# Shaping a nanobody against the HTH OST-type domain of Tudor domain-containing protein 7

The target is the HTH OST-type domain of Tudor domain-containing protein 7 from the dog, Canis lupus familiaris.

Target sequence: EADLVSKMLRAVLQSHKNGIALPRLQGEYRSLTGDWIPFKQLGYPTLEAYLRSVPAVVRIETSRSGEITCYAMA

Starting nanobody, numbered sequentially along the chain: ELQLVESGGGLVQAGGSLTVSCAASGDVFRLVLMGWSRQAPGKERELVAEIYRNGLIIYADTVKGRFTISRDNAKNTLYLQMNSLKPEDTAMYYCAAIIPSRVRPFAEHWGQGTQVTVSG

All structures and outcomes here come from a model that predicts the complex and scores its interface, and none has been confirmed by experiment.

## CDR2 and CDR3 around target M8

Step 1 makes I98D in the binder's CDR3 and is predicted to weaken binding sharply compared with the starting design, our initial reference. The isoleucine rests against target M8, whereas with aspartate the model finds no reliable placement for the nanobody. A likely reason is the cost of taking a charged group out of water and setting it beside a nonpolar methionine.

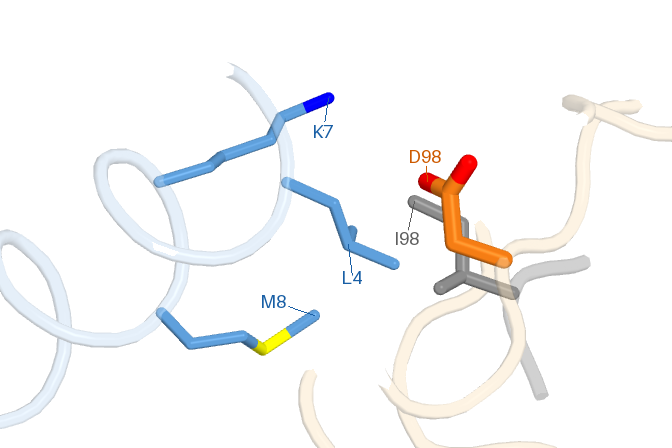
Binder mutation I98D beside target L4, K7 and M8, with the old side chain in gray, the new one in orange and target residues in blue. Throughout, dashed lines are the polar contacts of just the one model drawn; the discussion ignores those that don't recur across predictions.

Step 2 pairs Y52F in CDR2 with P100L in CDR3 and comes out behind in the prediction. Binder F52 keeps the tyrosine's contacts with target M8, A11 and L32 but lacks the hydroxyl that hydrogen bonds to K7. Binder L100 reaches target D35, where proline only grazes T33. Binder R53 also loses its hydrogen bond to the target L32 backbone. The missing bonds may matter, but this step cannot separate the two mutations.

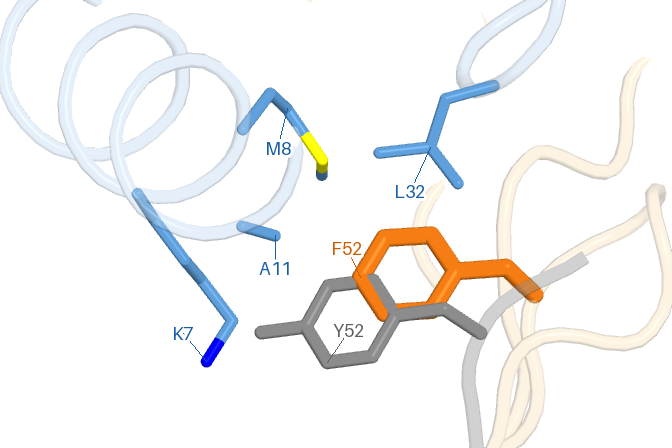
Binder mutation Y52F with target K7, M8, A11 and L32.

Step 3, N54W in CDR2, is predicted to strengthen binding. Asparagine touches only target L32, while tryptophan spreads across A11, V12, L32 and T33 and hydrogen bonds to S15. In this setting, the broad ring probably helps by bridging two helical stretches, even though binder V32, Y52 and R53 give up some packing against target L32. The design with N54W becomes the reference.

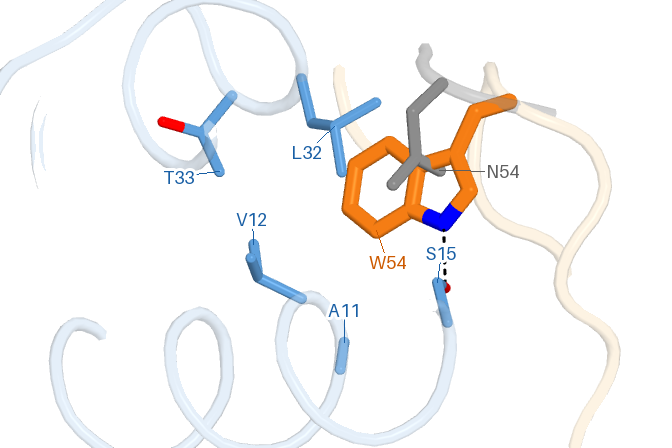
Binder mutation N54W among target A11, V12, S15, L32 and T33.

Step 4 tries P105I in CDR3, which is computed to be unfavorable. Both side chains lie against target V5 and P38. Elsewhere, binder R102 gains a salt bridge to target D35 and binder Y52 slips off target M8. Replacing a rigid proline could shift the loop, but the contacts offer no clear cause.

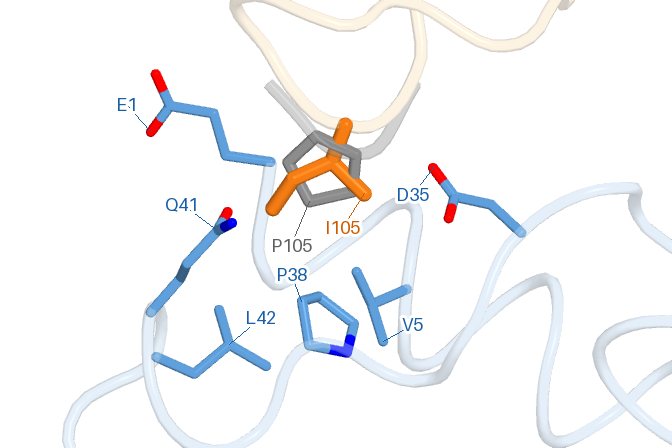
Binder mutation P105I near target V5, D35, P38 and Q41.

In step 5, Y52F on its own is inferior by the score. Either ring sits on target M8 and A11, while binder I98 trades target K7 for L4. The tyrosine shows no hydrogen bond to K7 in this reference, so a broken bond is not an evident explanation. Its hydroxyl may simply suit the neighborhood of a charged lysine better than a bare ring does.

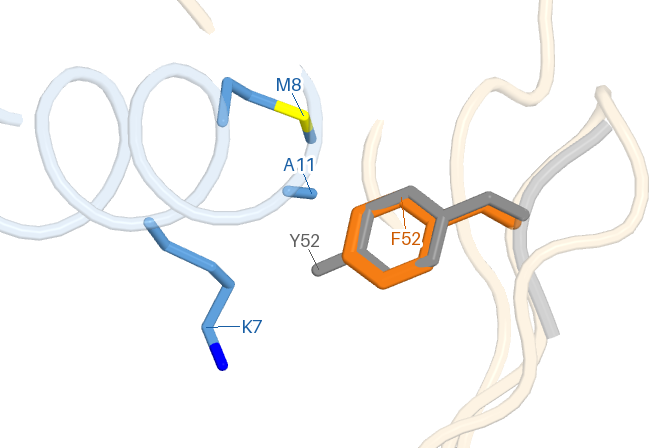
Binder mutation Y52F next to target K7, M8 and A11.

## The loops facing target L4 and its neighbors

Step 6 combines R53V in CDR2 with E108F in CDR3 and falls far behind in the prediction. In the reference, binder R53 hydrogen bonds to the backbone of target L32, and binder E108 just brushes target L4. The variant has no trustworthy pose. Valine's side chain cannot donate a hydrogen bond, and phenylalanine swaps a charge for bulk, so either could be responsible.

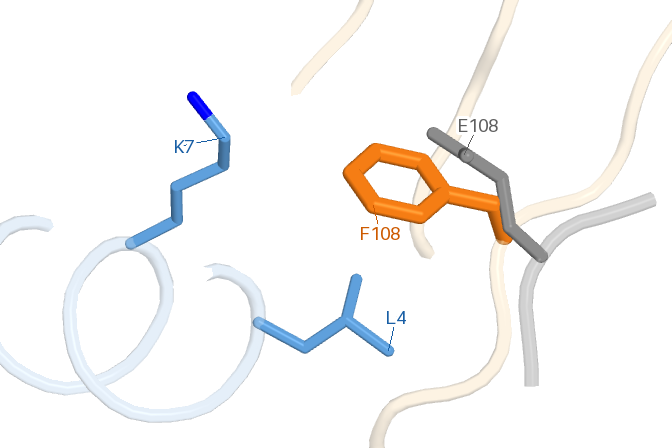
Binder mutation E108F with target L4 and K7.

Step 7 changes adjacent CDR3 residues, F106L and A107V, and is computed to be strongly unfavorable. Binder F106 nestles among target L4, M8, Y29 and T33, while binder A107 hardly reaches L4. With both replaced, the model cannot settle on a complex. Leucine may fill the ring's space poorly, though the added bulk of valine could also contribute.

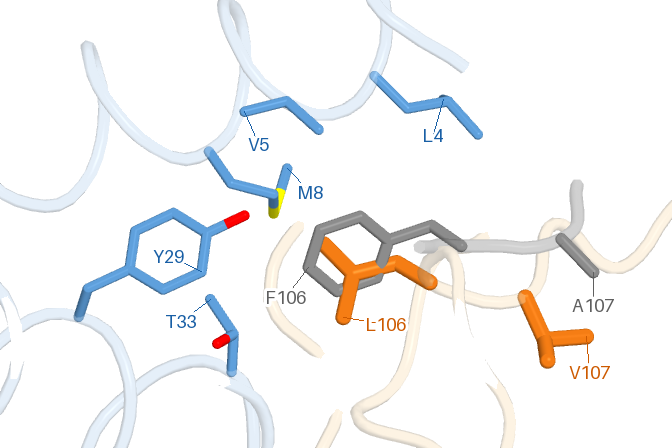
Binder mutations F106L and A107V against target L4, V5, M8, Y29 and T33.

Step 8 brings L33Q in CDR1 together with L56Y in CDR2, and predicted binding weakens greatly. Binder L33 ordinarily leans on target K7 and M8, and binder L56 on target A11. One mutation makes a nonpolar contact polar and the other enlarges a side chain, but the resulting pose is too uncertain to show which matters.

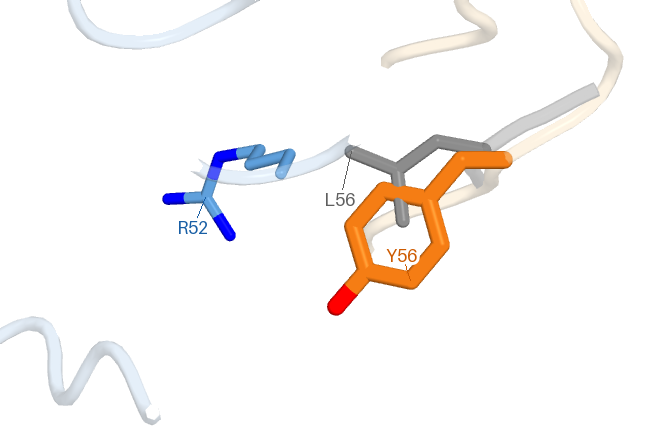
Binder mutation L56Y near target R52, with the old binder laid onto the new pose.

Step 9 makes the conservative CDR3 swap R104K, which comes out behind in the prediction. Arginine lies against target E1 and forms a salt bridge with it, whereas lysine only skims target Q41. Positive charge alone appears insufficient here, perhaps because arginine's longer reach and broad charged tip make pairing with an acid easier.

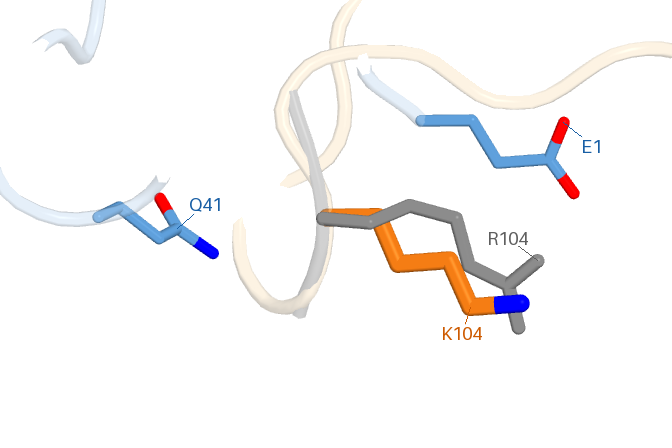
Binder mutation R104K with target E1 and Q41.

With A107W in CDR3, step 10 is far inferior by the score. The alanine makes only glancing contact with target L4, and the tryptophan variant cannot be placed with confidence. A large ring might disturb the loop as it sits in this reference, but there are no contacts to confirm that.

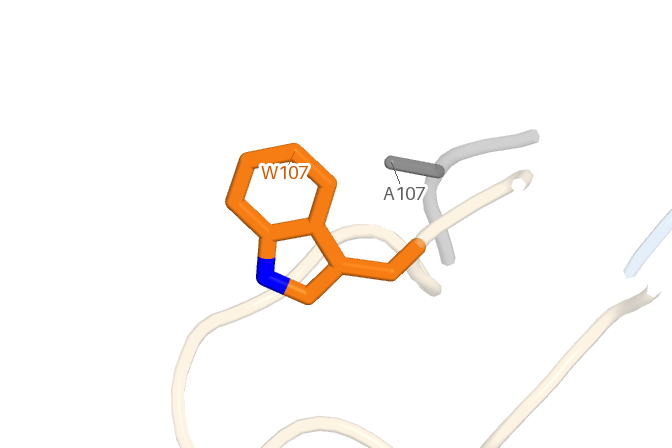
Binder mutation A107W, with no target residue close enough to be drawn.

Step 11 introduces F106E and is predicted to weaken binding severely. The phenylalanine's fit against target L4, M8, Y29 and T33 gives way to a complex with no dependable arrangement. This largely nonpolar patch probably suits an aromatic ring and offers little to compensate a buried negative charge.

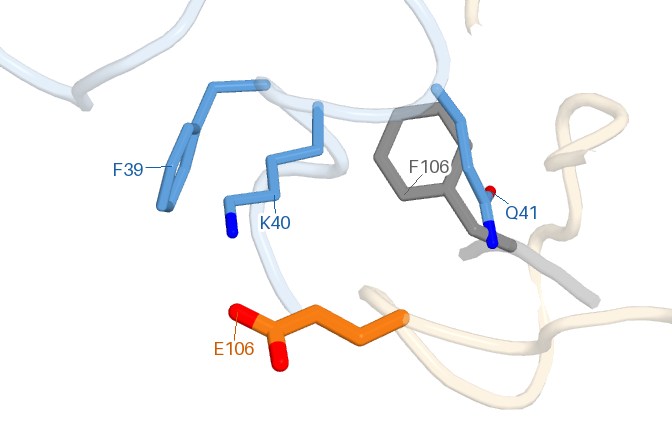
Binder mutation F106E near target F39, K40 and Q41, with the old binder laid onto the new pose.

## Along the target helix from K7 to S15

Step 12 joins L33Y in CDR1 to P105I in CDR3 and comes out slightly ahead in the prediction. Binder Y33 keeps the leucine's contact with target K7 but not M8, and binder I105 meets target V5 and P38 just as proline does. Binder F106 loses touch with target T33. Because P105I alone is unfavorable in step 4, the small gain presumably comes from the tyrosine or from the pairing, though the contacts do not show how. Both mutations join N54W in the reference.

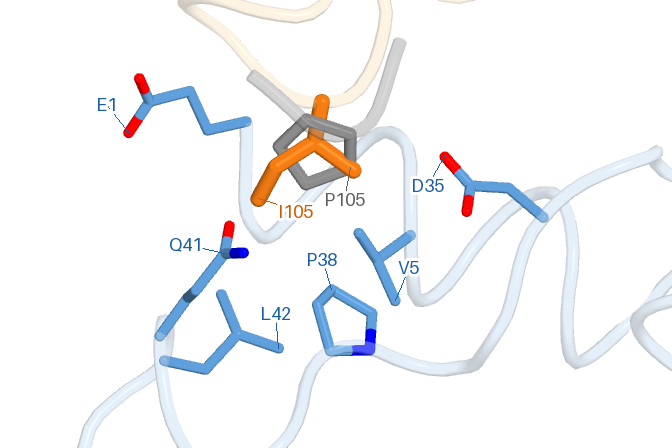
Binder mutation P105I beside target V5, D35, P38 and Q41.

Step 13, the reversion W54N, leaves predicted binding essentially unchanged. Asparagine gives up target A11, V12 and T33 but retains L32 and the hydrogen bond to S15. Meanwhile binder Y52, R53 and L56 pick up target K7, L32 and Q14, respectively. These neighbors may make up for the missing ring, which suggests that tryptophan's advantage depends on its surroundings. The reference keeps W54.

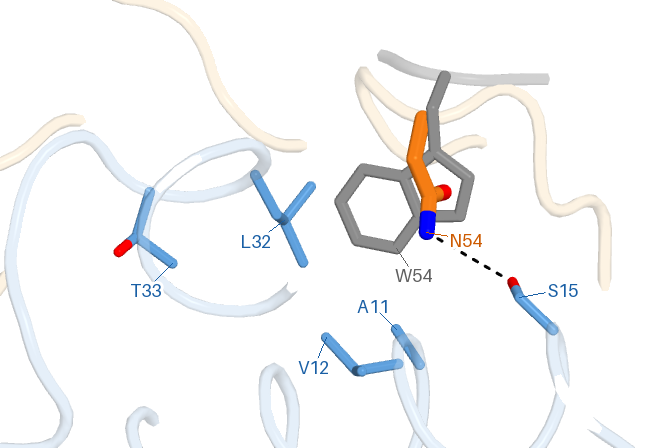
Binder mutation W54N among target A11, V12, S15, L32 and T33.

Step 14 applies Y33L and Y52F, a pair computed to be highly unfavorable. Binder position 33 moves from target K7 to M8, while binder F52 stays on target M8 and A11. Binder I98 also leaves target K7, and binder R104 loses its salt bridge to target E1. The same I98 shift accompanies Y52F in step 5, hinting that packing around the lysine matters, although neither mutation can take all the blame.

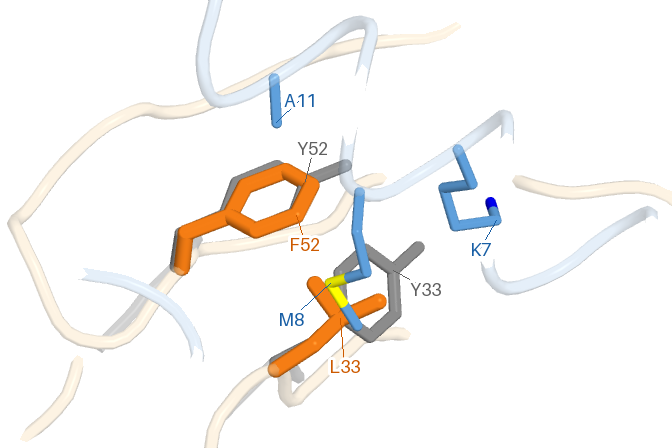
Binder mutations Y52F and Y33L with target K7, M8 and A11.

Step 15 alters CDR2 with W54Y and L56N and ends up far behind in the prediction. Binder W54 spans target A11, V12, L32 and T33 and bonds to S15, with binder L56 also covering A11. The variant yields no convincing pose. Since position 54 tolerates asparagine in step 13, suspicion falls partly on the loss of nonpolar L56, but tyrosine could fit badly in its own way.

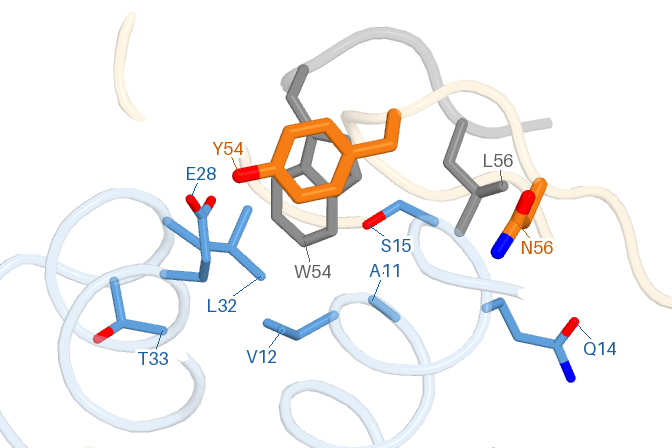
Binder mutations W54Y and L56N near target A11, V12, Q14, S15, L32 and T33.

## The nonpolar patch and its rim

Step 16 tries A107W on the present reference and is about level by the score. Like alanine, tryptophan scarcely meets target L4. Binder I98, P100 and I105 gain contacts with target L4, G34 and Q41, respectively, with no net benefit. The contrast with step 10 suggests that Y33, I105 or both let the loop accommodate the ring. The mutation is not carried forward.

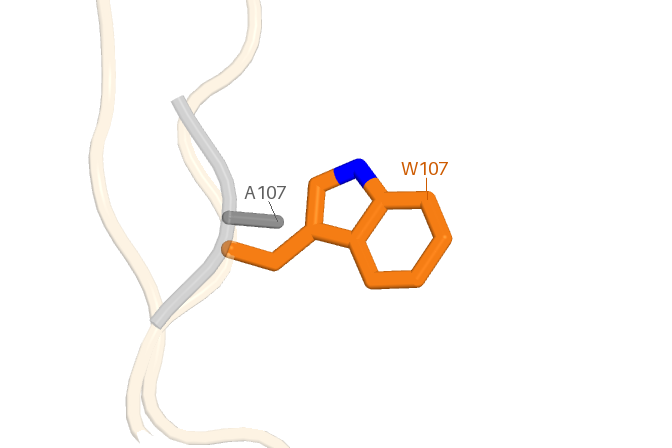
Binder mutation A107W, shown without target residues because none lies near enough.

Step 17, I58S in CDR2, makes no appreciable difference to predicted binding. Isoleucine only grazes target Q14, and serine has no consistent partner, as one might expect at the rim of an interface. The salt bridge from binder R104 to target E1 also disappears, so that particular pairing seems dispensable. The reference retains I58.

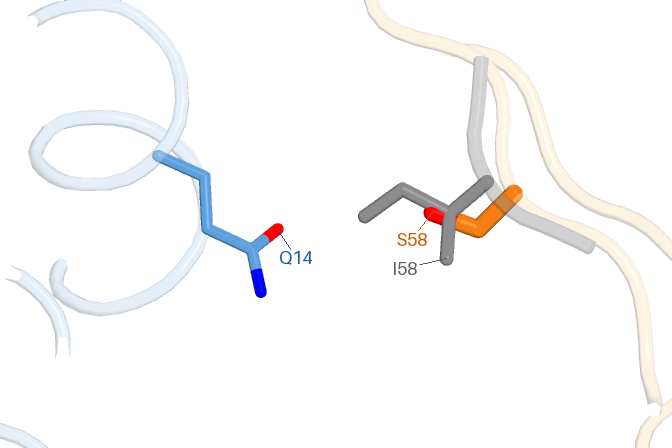
Binder mutation I58S beside target Q14.

Step 18 tests F106L alone, and it is predicted to weaken binding substantially. Phenylalanine covers target L4, V5 and M8 in this reference, while leucine contacts L4, M8 and T33. The other loops shift too: binder W54 loses target A11 and its bond to S15, and binder V32 leaves target M8. New hydrogen bonds from binder Y33 to target K7 and from binder R53 to the target S31 backbone do not make up the difference. The aromatic ring may help seat the whole nanobody.

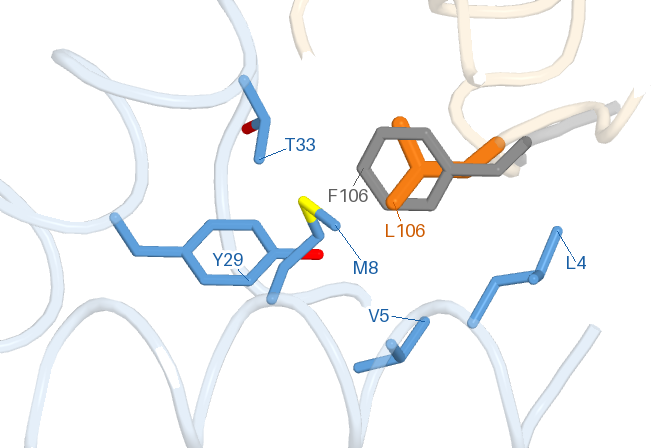
Binder mutation F106L against target L4, V5, M8, Y29 and T33.

Step 19 makes P100L by itself in CDR3 and is computed to be favorable. Proline has no lasting contact with the target, whereas leucine settles against the target loop at G34 and D35. Binder R104 switches its salt bridge from target E1 to D35, and binder I105 lets go of target V5. The gain plausibly comes from engaging this loop through both packing and charge. It also suggests that Y52F, or the earlier background, masks the benefit in step 2. P100L enters the reference.

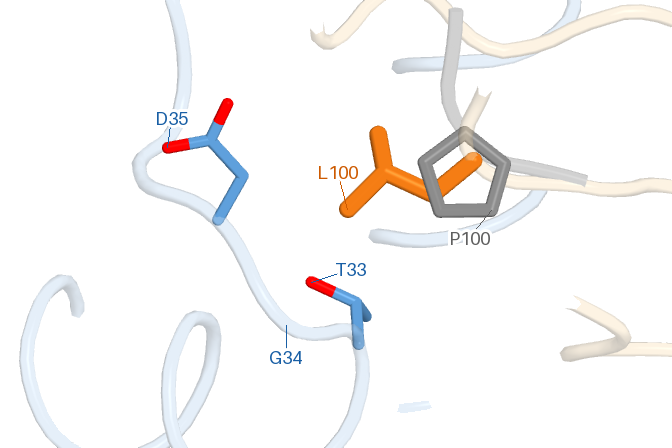
Binder mutation P100L with target T33, G34 and D35.

## The interface as a whole

The best design carries L33Y, N54W, P100L and P105I. It comes out far ahead of the starting nanobody in the prediction, and its interface is modelled with moderate confidence.

Final sequence: ELQLVESGGGLVQAGGSLTVSCAASGDVFRLVYMGWSRQAPGKERELVAEIYRWGLIIYADTVKGRFTISRDNAKNTLYLQMNSLKPEDTAMYYCAAIILSRVRIFAEHWGQGTQVTVSG

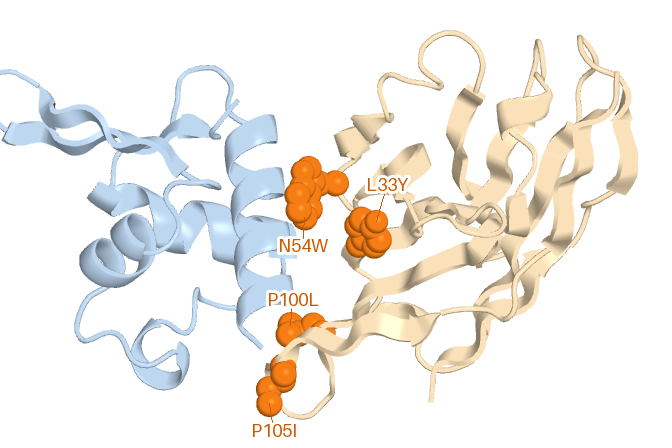
The whole final complex, with the target in pale blue, the binder in pale orange and the side chains that differ from the start as orange spheres.

The predictions favor a binder that covers the nonpolar surface around target L4, V5, M8 and A11. Binder position 106 does best with phenylalanine, as even leucine is a poor substitute, and position 98 suits nonpolar isoleucine far better than aspartate. Near target K7, which forms a salt bridge with binder E50, tyrosine is preferred to phenylalanine at binder position 52. Support for binder Y33 is slight and comes paired with I105.

Around this core, the predictions favor side chains that reach neighboring surfaces. Binder W54 links the target's helical stretches, though asparagine does about as well in a later background. Leucine at binder position 100 meets the target loop at G34 and D35, and arginine at 104 pairs with a nearby acid where lysine does not. Binder position 58 appears tolerant, while bulk at 107 is accepted only in some contexts and brings no computed gain.

The clearest things to avoid, by these predictions, are acidic side chains at binder positions 98 and 106, loss of the ring at 106 and loss of the hydroxyl at 52. Replacing binder R53 or L56, or putting glutamine at 33, also looks risky, although that evidence comes only from paired mutations.